# Reading an antibody interface on DOPA 4,5-dioxygenase

The target is a bacterial DOPA 4,5-dioxygenase: MEKDIIKITGFHAHVYFDPMSREAATRIREGLDTKFDVRLGRWHDQPVGPHPKAMYQVAFLPNQFDKVVPWLMLNREGLVILVHPETGNDVADHTDNSLWLGEKLELNIDFLRR

The starting design is an antibody Fv: VH: EVQLQQSGPELVKPGASVKMSCKASGYTFTKYSMHWVKQKPGQGLEWIGYIKPKTGLTKYNEKFKGKATLTSDKSSSTAYMELSSLTSEDSAVYYCARLQEEEYWGQGTLVTVSA VL: DIVMTQSPATLSVTPGDRVSLSCRASQSIIYNLHWYRQKSHESPRLLIKYVSSLESGIPSRFSGSGSGSDFTLSINSVEPEDVGVYYCQNVKGVVDTFGSGTKLEIK

Modelled complex:
């Protein structure tokens, strides 16, 4: 059964890193902020929420998707990136509705269940 | 040390415009967005929008589109907000703030709109 | 936009009391919530970021909890200097929203 994309109110990208790749994450973050209408979240040098390792969040509206995501495909420098919509269903958005660049990480989905 | 120094209080008449400033020091001005927040006397905080100084890109709370205009000057590390067509509803303290990484707030600019 | 509702509007307490302030989001913001305190005639001061992370220099009597759409700020032993208005802030999307505030005062 087809779901209507109008339910998507925005997107998050999560850029994962470790101490060795934090410099690359910094270059990606500066590129995103300079080039696109995105809202940068805080650096998380420790896991937060469902996320299994260090990352930062990037929030953007649907009209940025076709600019941000292709740029990340080409410029992620090998870093793992989760892209997911905001539909009101946190579990589905981090599972069935998610897009992974690079390897898929195991998220703590139980954190998202209320 | 990071500081956001805002311009002094303004007493203005209805229908006029006012432009206030927020001078940043202690960090690379173009690296972070500058946010603006309104607070009417005895009331809560209301997010107005931000400007990205490097590019001039702005984002506004829909309520403030047409009311507030955000600009910045990279050479002086100063962000500006102009409020137009002032009414008594615009009487408030207006804060600039850096809300990313470590958070820093200016001291506020009091705007009083009086007939 | 996500609406942030705080309760109670005013809380009158005695020094030493344990207090809890509620913040409710109109839809899930997961962990994207900050807490601020604003003392009279001062700018807001960040207390807690991302639900439970205490900002540097904030006393350990402050703590935060919650997830999804229901969040709590707790002060385990209120001191006179804690008087002020407490705001929660949604930081999930591209647009921030603040709660209406809870005024904490000493009896």
């Amino acid at each position: 059964m087809e779901k209507d994309i109008i339910k998507i109110t925005g997107f998050h990208a999560h850029v994962y890193f470790d101490p060795m790749s934090r410099e690359a994450a910094t270059r990606i973050r500066e590129g995103l902020d300079t080039k696109f209408d995105v809202r940068l979240g805080r650096w998380h040098d420790q896991p937060v929420g469902p996320h299994p390792k260090a990352m930062y969040q990037v929030a953007f509206l649907p009209n940025q998707f076709d600019k941000v995501v292709p740029w990340l495909m080409l410029n992620r420098e090998g870093l793992v990136i989760l892209v997911h919509p905001e539909t009101g269903n946190d579990v589905a958005d981090h599972t069935d509705n998610s897009l992974w660049l690079g390897e898929k990480l195991e998220l703590n989905i139980d954190f998202l269940r209320r | 040390e990071v500081q956001l120094q805002q311009s002094g209080p303004e007493l203005v008449k209805p229908g006029a415009s006012v432009k206030m400033s927020c001078k940043a020091s202690g960090y690379t001005f173009t690296k972070y967005s500058m946010h603006w927040v309104k607070q009417k006397p005895g009331q809560g905080l209301e997010w107005i929008g931000y400007i990205k100084p490097k590019t001039g890109l702005t984002k506004y709370n829909e309520k403030f589109k047409g009311k507030a205009t955000l600009t910045s000057d990279k050479s002086s590390s100063t962000a500006y907000m102009e409020l137009s067509s002032l009414t008594s509803e615009d009487s408030a303290v207006y804060y600039c703030a850096r809300l990313q990484e470590e958070e820093y707030w200016g001291q506020g600019t009091l705007v009083t709109v009086s007939a | 936009d996500i609406v942030m509702t705080q309760s109670p509007a005013t809380l009158s307490v005695t020094p030493g009391d344990r207090v809890s302030l509620s913040c409710r989001a109109s839809q899930s913001i997961i962990y994207n919530l900050h807490w601020y305190r604003q003392k009279s005639h001062e700018s807001p001061r960040l207390l807690i970021k991302y639900v439970s992370s205490l900002e540097s220099g904030i006393p350990s009597r402050f703590s935060g909890s919650g997830s999804g759409s229901d969040f709590t700020l707790s002060i385990n032993s209120v001191e006179p200097e804690d008087v002020g208005v407490y705001y929660c802030q949604n930081v999930k999307g591209v647009v921030d929203t603040f709660g209406s505030g809870t005024k904490l005062e000493i009896k």

Numbering runs sequentially along each chain. Binder residues are marked VH or VL, and unmarked residues belong to the target. Every structure and binding outcome here comes from computation, not measurement.

At the start, CDR-H2 lies along the target from Asp33 to Val38, while CDR-H3 reaches Arg29 and Arg42. CDR-L1 meets the Val48 to His51 loop and the helical residues Asp90, Phe111 and Leu112. CDR-L2 rests on Arg42 and His44, and CDR-L3 spans His12, Gln57 and Arg39. Each mutant is built on, and compared with, the best design so far, called the reference.

## CDR-H1 and CDR-L3

Problem: VH Lys31, in CDR-H1, grazes Asp33. Does VH Lys31Arg make a weaker binder?

Solution: Not weaker, just about equivalent in the prediction. Arginine also only grazes Asp33, so exchanging positive side chains at this fringe probably matters little. The reference stays.

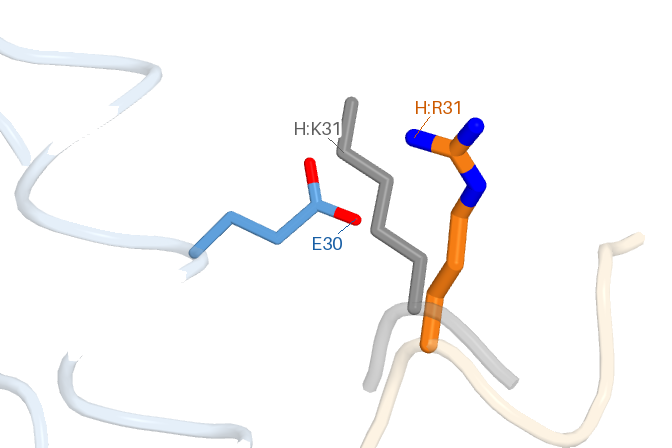
VH Lys31Arg near Glu30, with the old side chain gray, the new one orange and target residues blue. In every panel, a dashed line is a polar contact in that particular model; a bond that most other predictions lack is treated as absent in the text.

Problem: VL Asp96, in CDR-L3, forms a salt bridge with Arg39. Is VL Asp96Val an improvement?

Solution: No, it is a large predicted step backward, and is dropped. The mutant cannot be placed reliably on the target, perhaps because valine leaves Arg39 without its counter-charge.

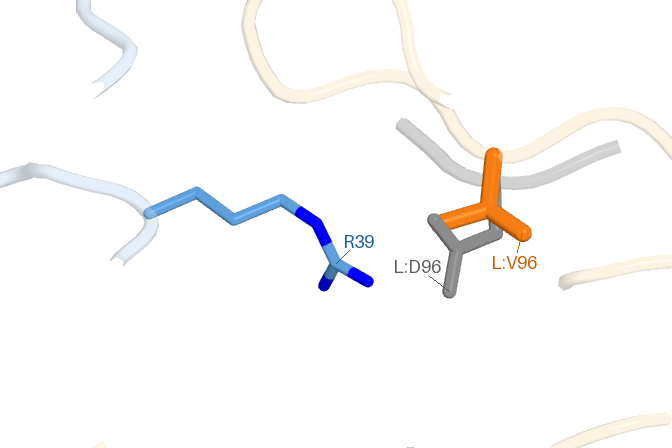
VL Asp96Val with Arg39.

## The second CDRs and their neighbours

Problem: VH Pro53 in CDR-H2 and VL Ser53 in CDR-L2 have no lasting target contact. Will VH Pro53Asn + VL Ser53Glu keep, gain or lose binding?

Solution: It is predicted to gain, and becomes the reference. VH Asn53 still has no partner, VL Glu53 brushes His44 and Val48, and VL Tyr31 adds contact with Phe111. These small shifts do not explain the gain, and neither substitution can be credited alone.

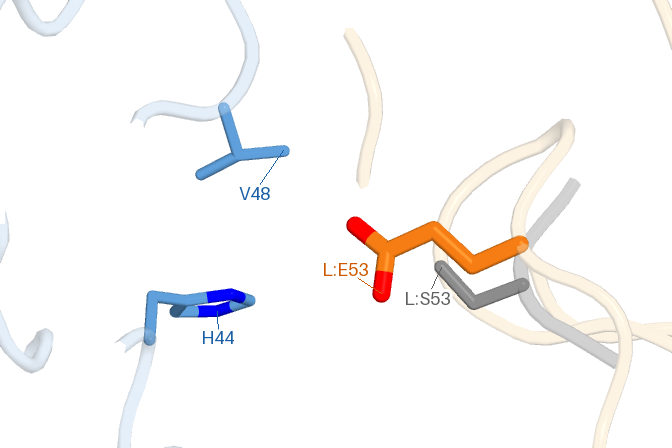
VL Ser53Glu with His44 and Val48.

Problem: VH Tyr50, in CDR-H2, now lies against Arg39. Is VH Tyr50Asn affinity-enhancing or affinity-reducing?

Solution: It is expected to be strongly reducing, so tyrosine stays. Asparagine makes no consistent contact. An aromatic ring offers arginine a broad surface that a short amide probably cannot replace.

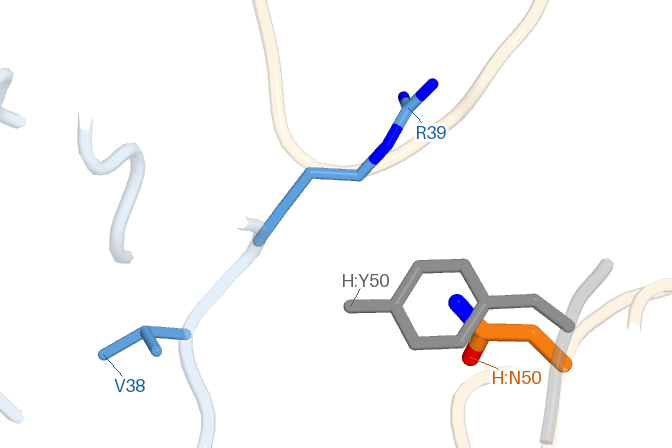
VH Tyr50Asn with Val38 and Arg39.

Problem: VL Val95, in CDR-L3, only skims Arg39. Might VL Val95Tyr weaken binding?

Solution: No, predicted binding is stronger, and this is the new reference. Tyrosine lightly touches both Arg39 and Leu61. Its longer reach may cover more nonpolar surface, though such faint contact is a thin explanation.

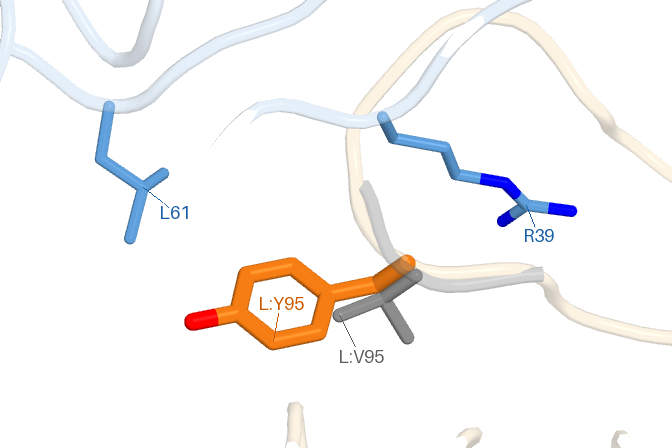
VL Val95Tyr with Arg39 and Leu61.

Problem: VL Tyr50, in CDR-L2, rests on Arg42 and His44. Does VL Tyr50Trp improve on the reference?

Solution: No, it is predicted to be far worse, and is discarded. Tryptophan keeps both contacts and even hydrogen-bonds to His44, so the contacts do not account for the loss. The larger ring may fit poorly.

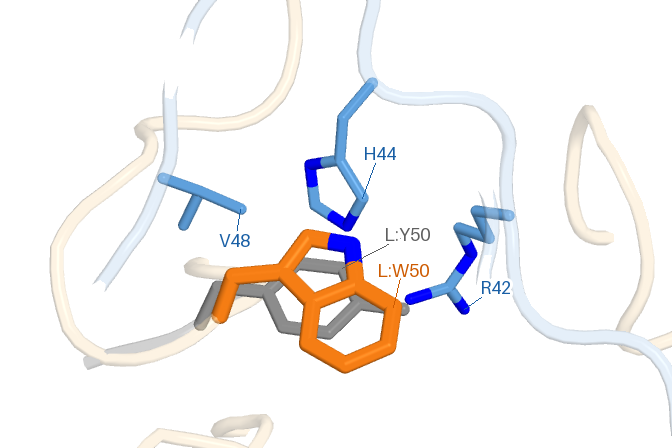
VL Tyr50Trp with Arg42, His44 and Val48.

## Around His12, Arg39 and Arg42

Problem: VL Lys92, in CDR-L3, packs against His12, pairs with Asp90, and hydrogen-bonds through its backbone to His12 and Gln57. Should VL Lys92His keep, gain or lose binding?

Solution: It is predicted to gain, and is carried forward. Histidine retains the backbone bonds and His12 packing, trading the salt bridge for packing and a hydrogen bond with Glu86. VL Asn32 also gains a bond to Gln57. A compact polar ring seems to suit this site better than a flexible charge.

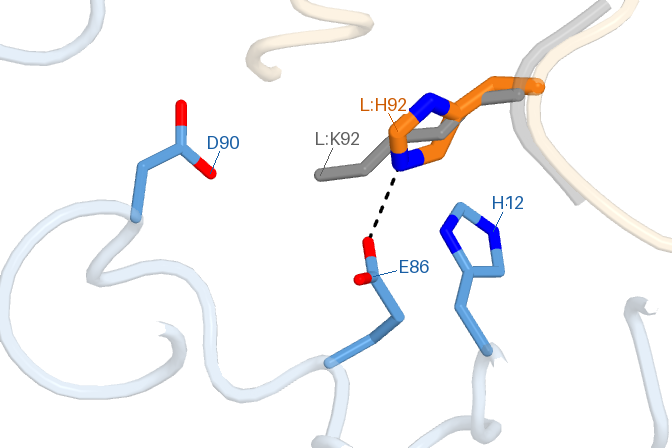
VL Lys92His with His12, Glu86 and Asp90.

Problem: VL His34, in CDR-L1, just reaches Arg42. Would VL His34Glu enhance or reduce affinity?

Solution: Neither, by prediction, and the reference stands. Glutamate forms a salt bridge with Arg42, but that arginine already has an acidic partner in VH Glu103, so another may add little.

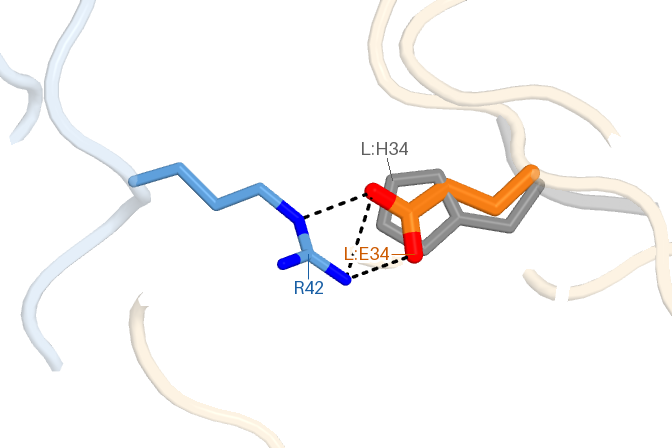
VL His34Glu with Arg42.

Problem: Return to VL Asp96 and its salt bridge with Arg39. Is VL Asp96Phe a weaker binder?

Solution: Yes, much weaker in the model, so aspartate stays. Phenylalanine lies against Arg39, while VH Tyr50 loses its contact there and CDR-H2 loses packing on Asp33 and Thr34. Together with the valine result, this suggests that nonpolar contact cannot replace the charge.

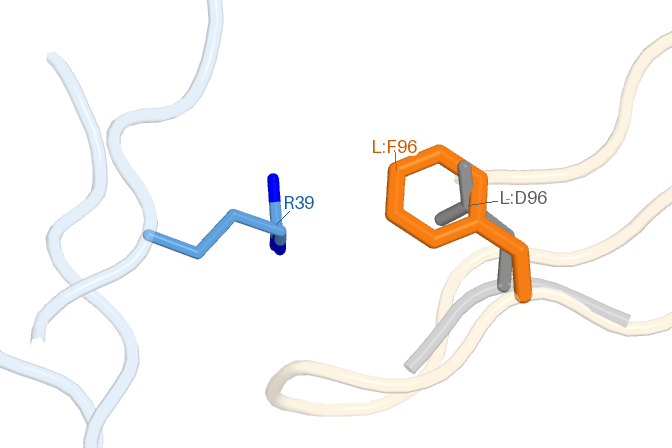
VL Asp96Phe with Arg39.

Problem: VH Glu103, in CDR-H3, packs against Arg42 and pairs with its charge. VL His92 engages His12, Gln57 and Glu86. Is VH Glu103Asp + VL His92Thr an improvement?

Solution: No, it is a predicted step backward, and is not kept. Aspartate preserves the salt bridge without the packing, while threonine keeps only the backbone bonds. Losing the ring's contacts with His12 and Glu86 is a plausible cost, but the pair does not isolate it.

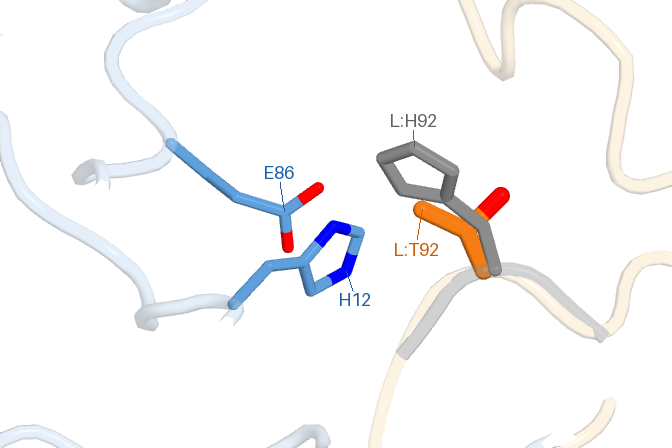
VL His92Thr with His12 and Glu86.

## CDR-H3 and the surface around Gln57

Problem: VH Glu101, in CDR-H3, forms a salt bridge with Arg29. Does VH Glu101Gln keep, gain or lose binding?

Solution: It is likely to keep it, and the reference is unchanged. Glutamine gives up the bridge and settles against Trp43. Either the charge pair is worth little or the new packing compensates.

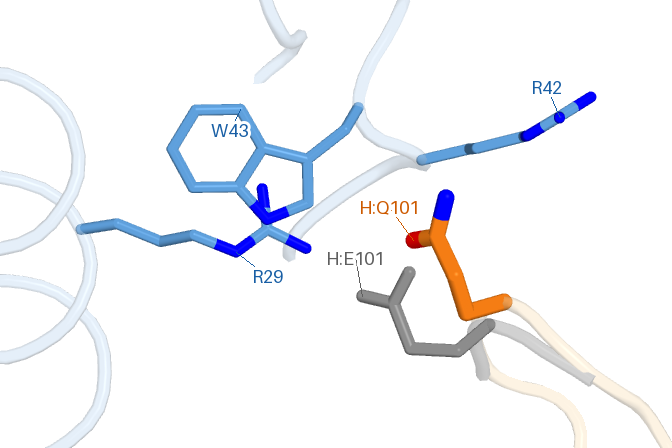
VH Glu101Gln with Arg29, Arg42 and Trp43.

Problem: VL Asn32, in CDR-L1, hydrogen-bonds to Gln57. Is VL Asn32Met enhancing or reducing?

Solution: It is expected to reduce affinity sharply, and is set aside. Methionine merely brushes Gln57. VL Tyr31 also loses its bond to His51, and VH Glu103 its bridge to Arg42. The small amide may both bond to the target and let neighbouring residues seat properly.

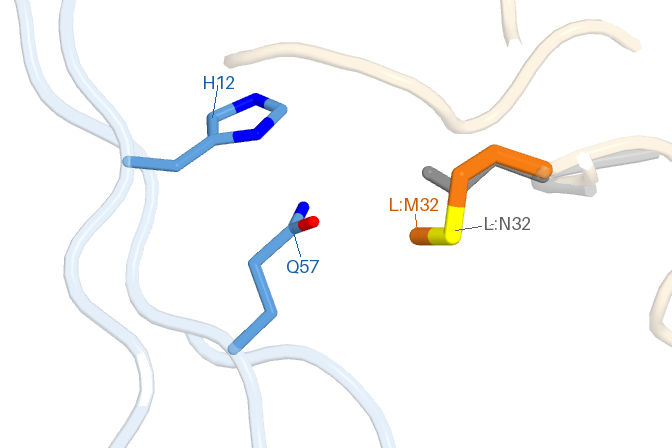
VL Asn32Met with His12 and Gln57.

Problem: VL Val94, in CDR-L3, nestles against Arg39, Ala59, Phe60 and Leu61, with a backbone bond to Arg39. VH Glu103 pairs with Arg42. Does VH Glu103Phe + VL Val94Asp weaken binding?

Solution: Yes, the predicted loss is large, and the mutant is dropped. No dependable binding arrangement emerges. Putting a charge against a mostly nonpolar patch is probably costly, although the bulky phenylalanine could also contribute.

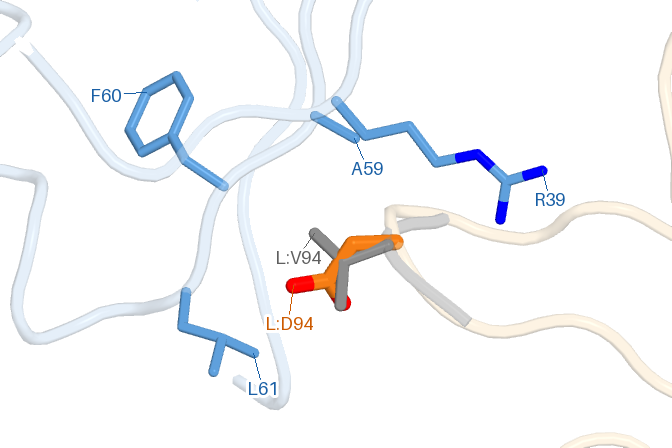
VL Val94Asp with Arg39, Ala59, Phe60 and Leu61.

Problem: VL Asn32 bonds to Gln57, and VL Val94 covers that same patch. Is VL Asn32Asp + VL Val94Ile an improvement?

Solution: No, predicted binding falls, and the reference holds. Isoleucine keeps valine's contacts and adds Val38, but aspartate only grazes His12 and Gln57. Arg42 also switches partners from VH Glu103 to VL Glu53. The lost Gln57 bond may be responsible, though isoleucine is not tested alone.

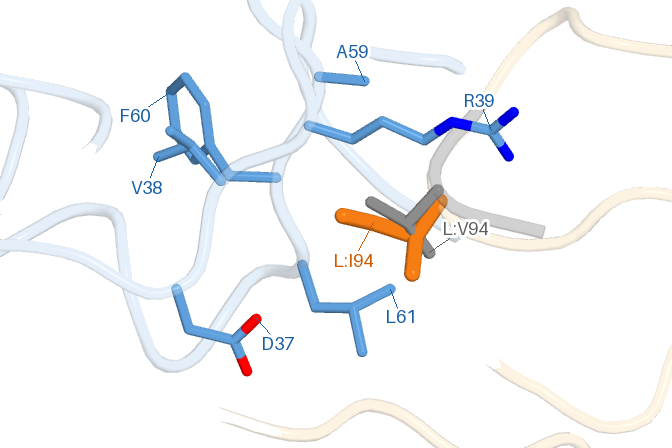
VL Val94Ile with Asp37, Val38, Arg39, Ala59, Phe60 and Leu61.

Problem: VH Lys52, in CDR-H2, pairs with Asp33 and hydrogen-bonds to the backbone of Asp33, Phe36 and Val38. VL Asn32 bonds to Gln57. Will VH Lys52Ser + VL Asn32Gly keep, gain or lose binding?

Solution: It is predicted to lose heavily, and is not adopted. The modelled placement becomes uncertain. Serine lacks lysine's reach and charge, and glycine has no side chain to offer Gln57, so either or both could be the cause.

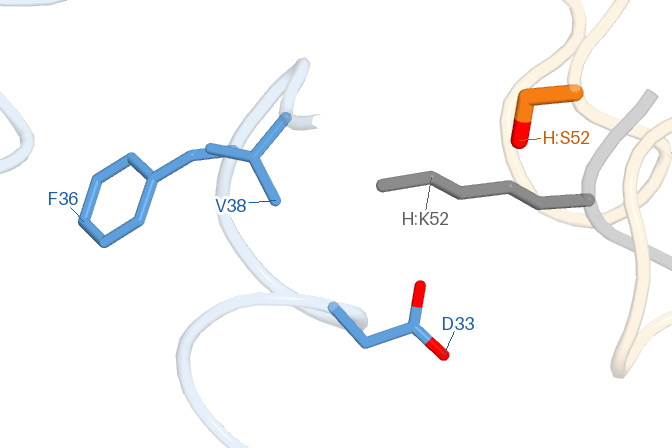
VH Lys52Ser with Asp33, Phe36 and Val38.

Problem: Consider VH Glu103 again, packed and paired with Arg42. Is VH Glu103Val alone enhancing or reducing?

Solution: It is expected to be neither, so the reference remains. Valine makes no lasting contact, but VL Glu53 takes up a salt bridge with Arg42. This arginine seems able to find its counter-charge on either chain.

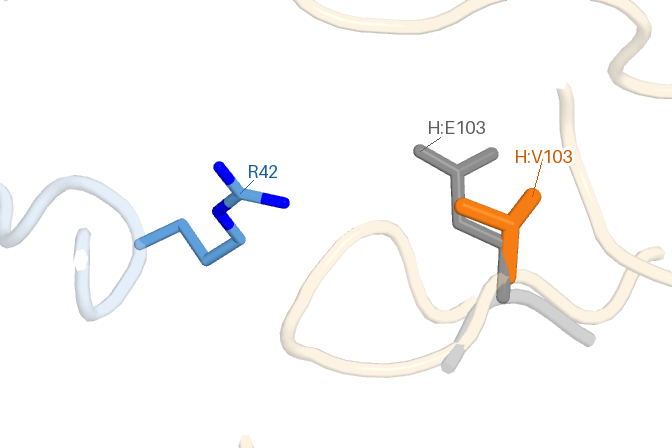
VH Glu103Val with Arg42.

## CDR-L1 and its surroundings

Problem: VL Asn32 bonds to Gln57, which VL Val91 in CDR-L3 lightly touches. Is VL Asn32Tyr + VL Val91Asp a weaker binder?

Solution: Yes, it is predicted to be weaker, and is left behind. Tyrosine still bonds to Gln57 and packs against it and His12, while aspartate grazes Arg39. However, VL Ile30 loses Phe111 and Leu112, and VL Tyr50 loses a bond to the Arg42 backbone. Either substitution might shift the loops, so keeping the Gln57 bond is apparently not enough.

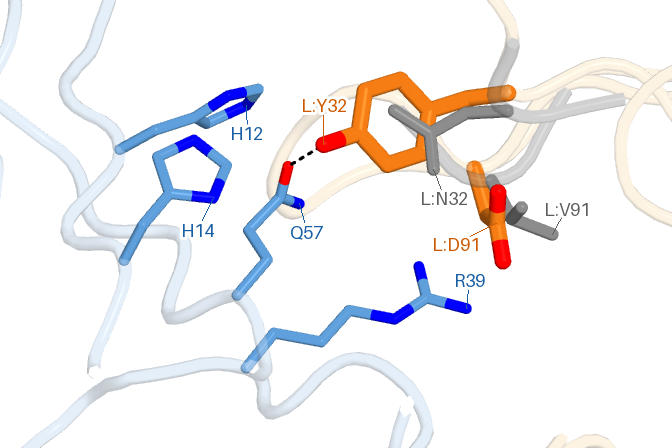
VL Asn32Tyr + VL Val91Asp with His12, His14, Arg39 and Gln57.

Problem: VL Ser28, in CDR-L1, hydrogen-bonds to Asp90. Is VL Ser28Arg an improvement?

Solution: No, it is a predicted step backward, and serine stays. Rather than pairing with Asp90, arginine bonds to the backbone of Leu112 and Arg114. VL Tyr31 gains a bond to Gln57 but loses its Gly49 packing and His51 bond, suggesting that the long side chain displaces the loop.

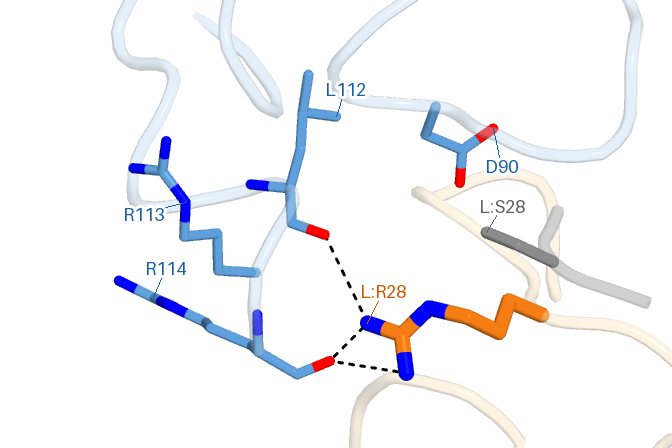
VL Ser28Arg with Asp90, Leu112, Arg113 and Arg114.

## What the target asks of a binder

The best design carries VH Pro53Asn + VL Ser53Glu + VL Lys92His + VL Val95Tyr. It is predicted to bind far better than the start, with a confidently modelled interface.

Its sequence is: VH: EVQLQQSGPELVKPGASVKMSCKASGYTFTKYSMHWVKQKPGQGLEWIGYIKNKTGLTKYNEKFKGKATLTSDKSSSTAYMELSSLTSEDSAVYYCARLQEEEYWGQGTLVTVSA VL: DIVMTQSPATLSVTPGDRVSLSCRASQSIIYNLHWYRQKSHESPRLLIKYVSELESGIPSRFSGSGSGSDFTLSINSVEPEDVGVYYCQNVHGVYDTFGSGTKLEIK

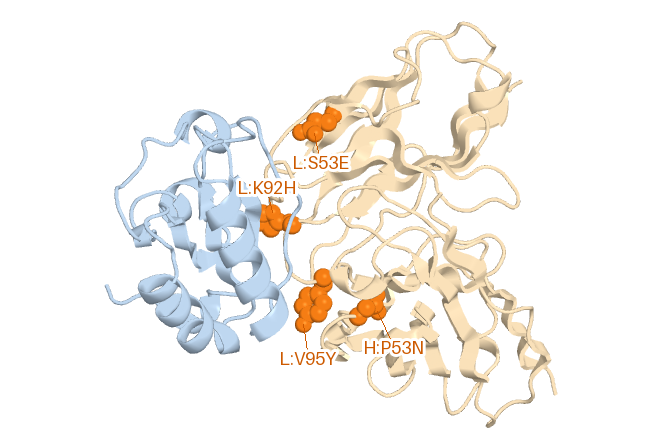
The final complex, with the target pale blue, the binder pale orange and side chains that differ from the start as orange spheres.

The predictions favor surrounding Arg39 with an acid at VL 96 and an aromatic ring at VH 50, with tyrosine at VL 95 reaching Leu61. Around His12, Gln57 and Glu86, they favor histidine at VL 92 and asparagine at VL 32. Tyrosine at VL 50 suits Arg42 and His44, and a small hydrogen-bonding side chain at VL 28 suits Asp90.

Evidence from paired substitutions is less certain, but supports a nonpolar residue at VL 94 against Ala59 to Leu61, and lysine at VH 52 against Asp33 and the nearby backbone. VH Asn53 and VL Glu53 are favored as a pair. VH 31, VH 101, VH 103 and VL 34 each tolerate a substitution without predicted gain.

The predictions argue against making VL 96 nonpolar, shrinking VH 50, or enlarging VL 28, VL 32 or VL 50. An added salt bridge or hydrogen bond does not by itself raise predicted binding, so judge each new contact together with what its neighbours lose.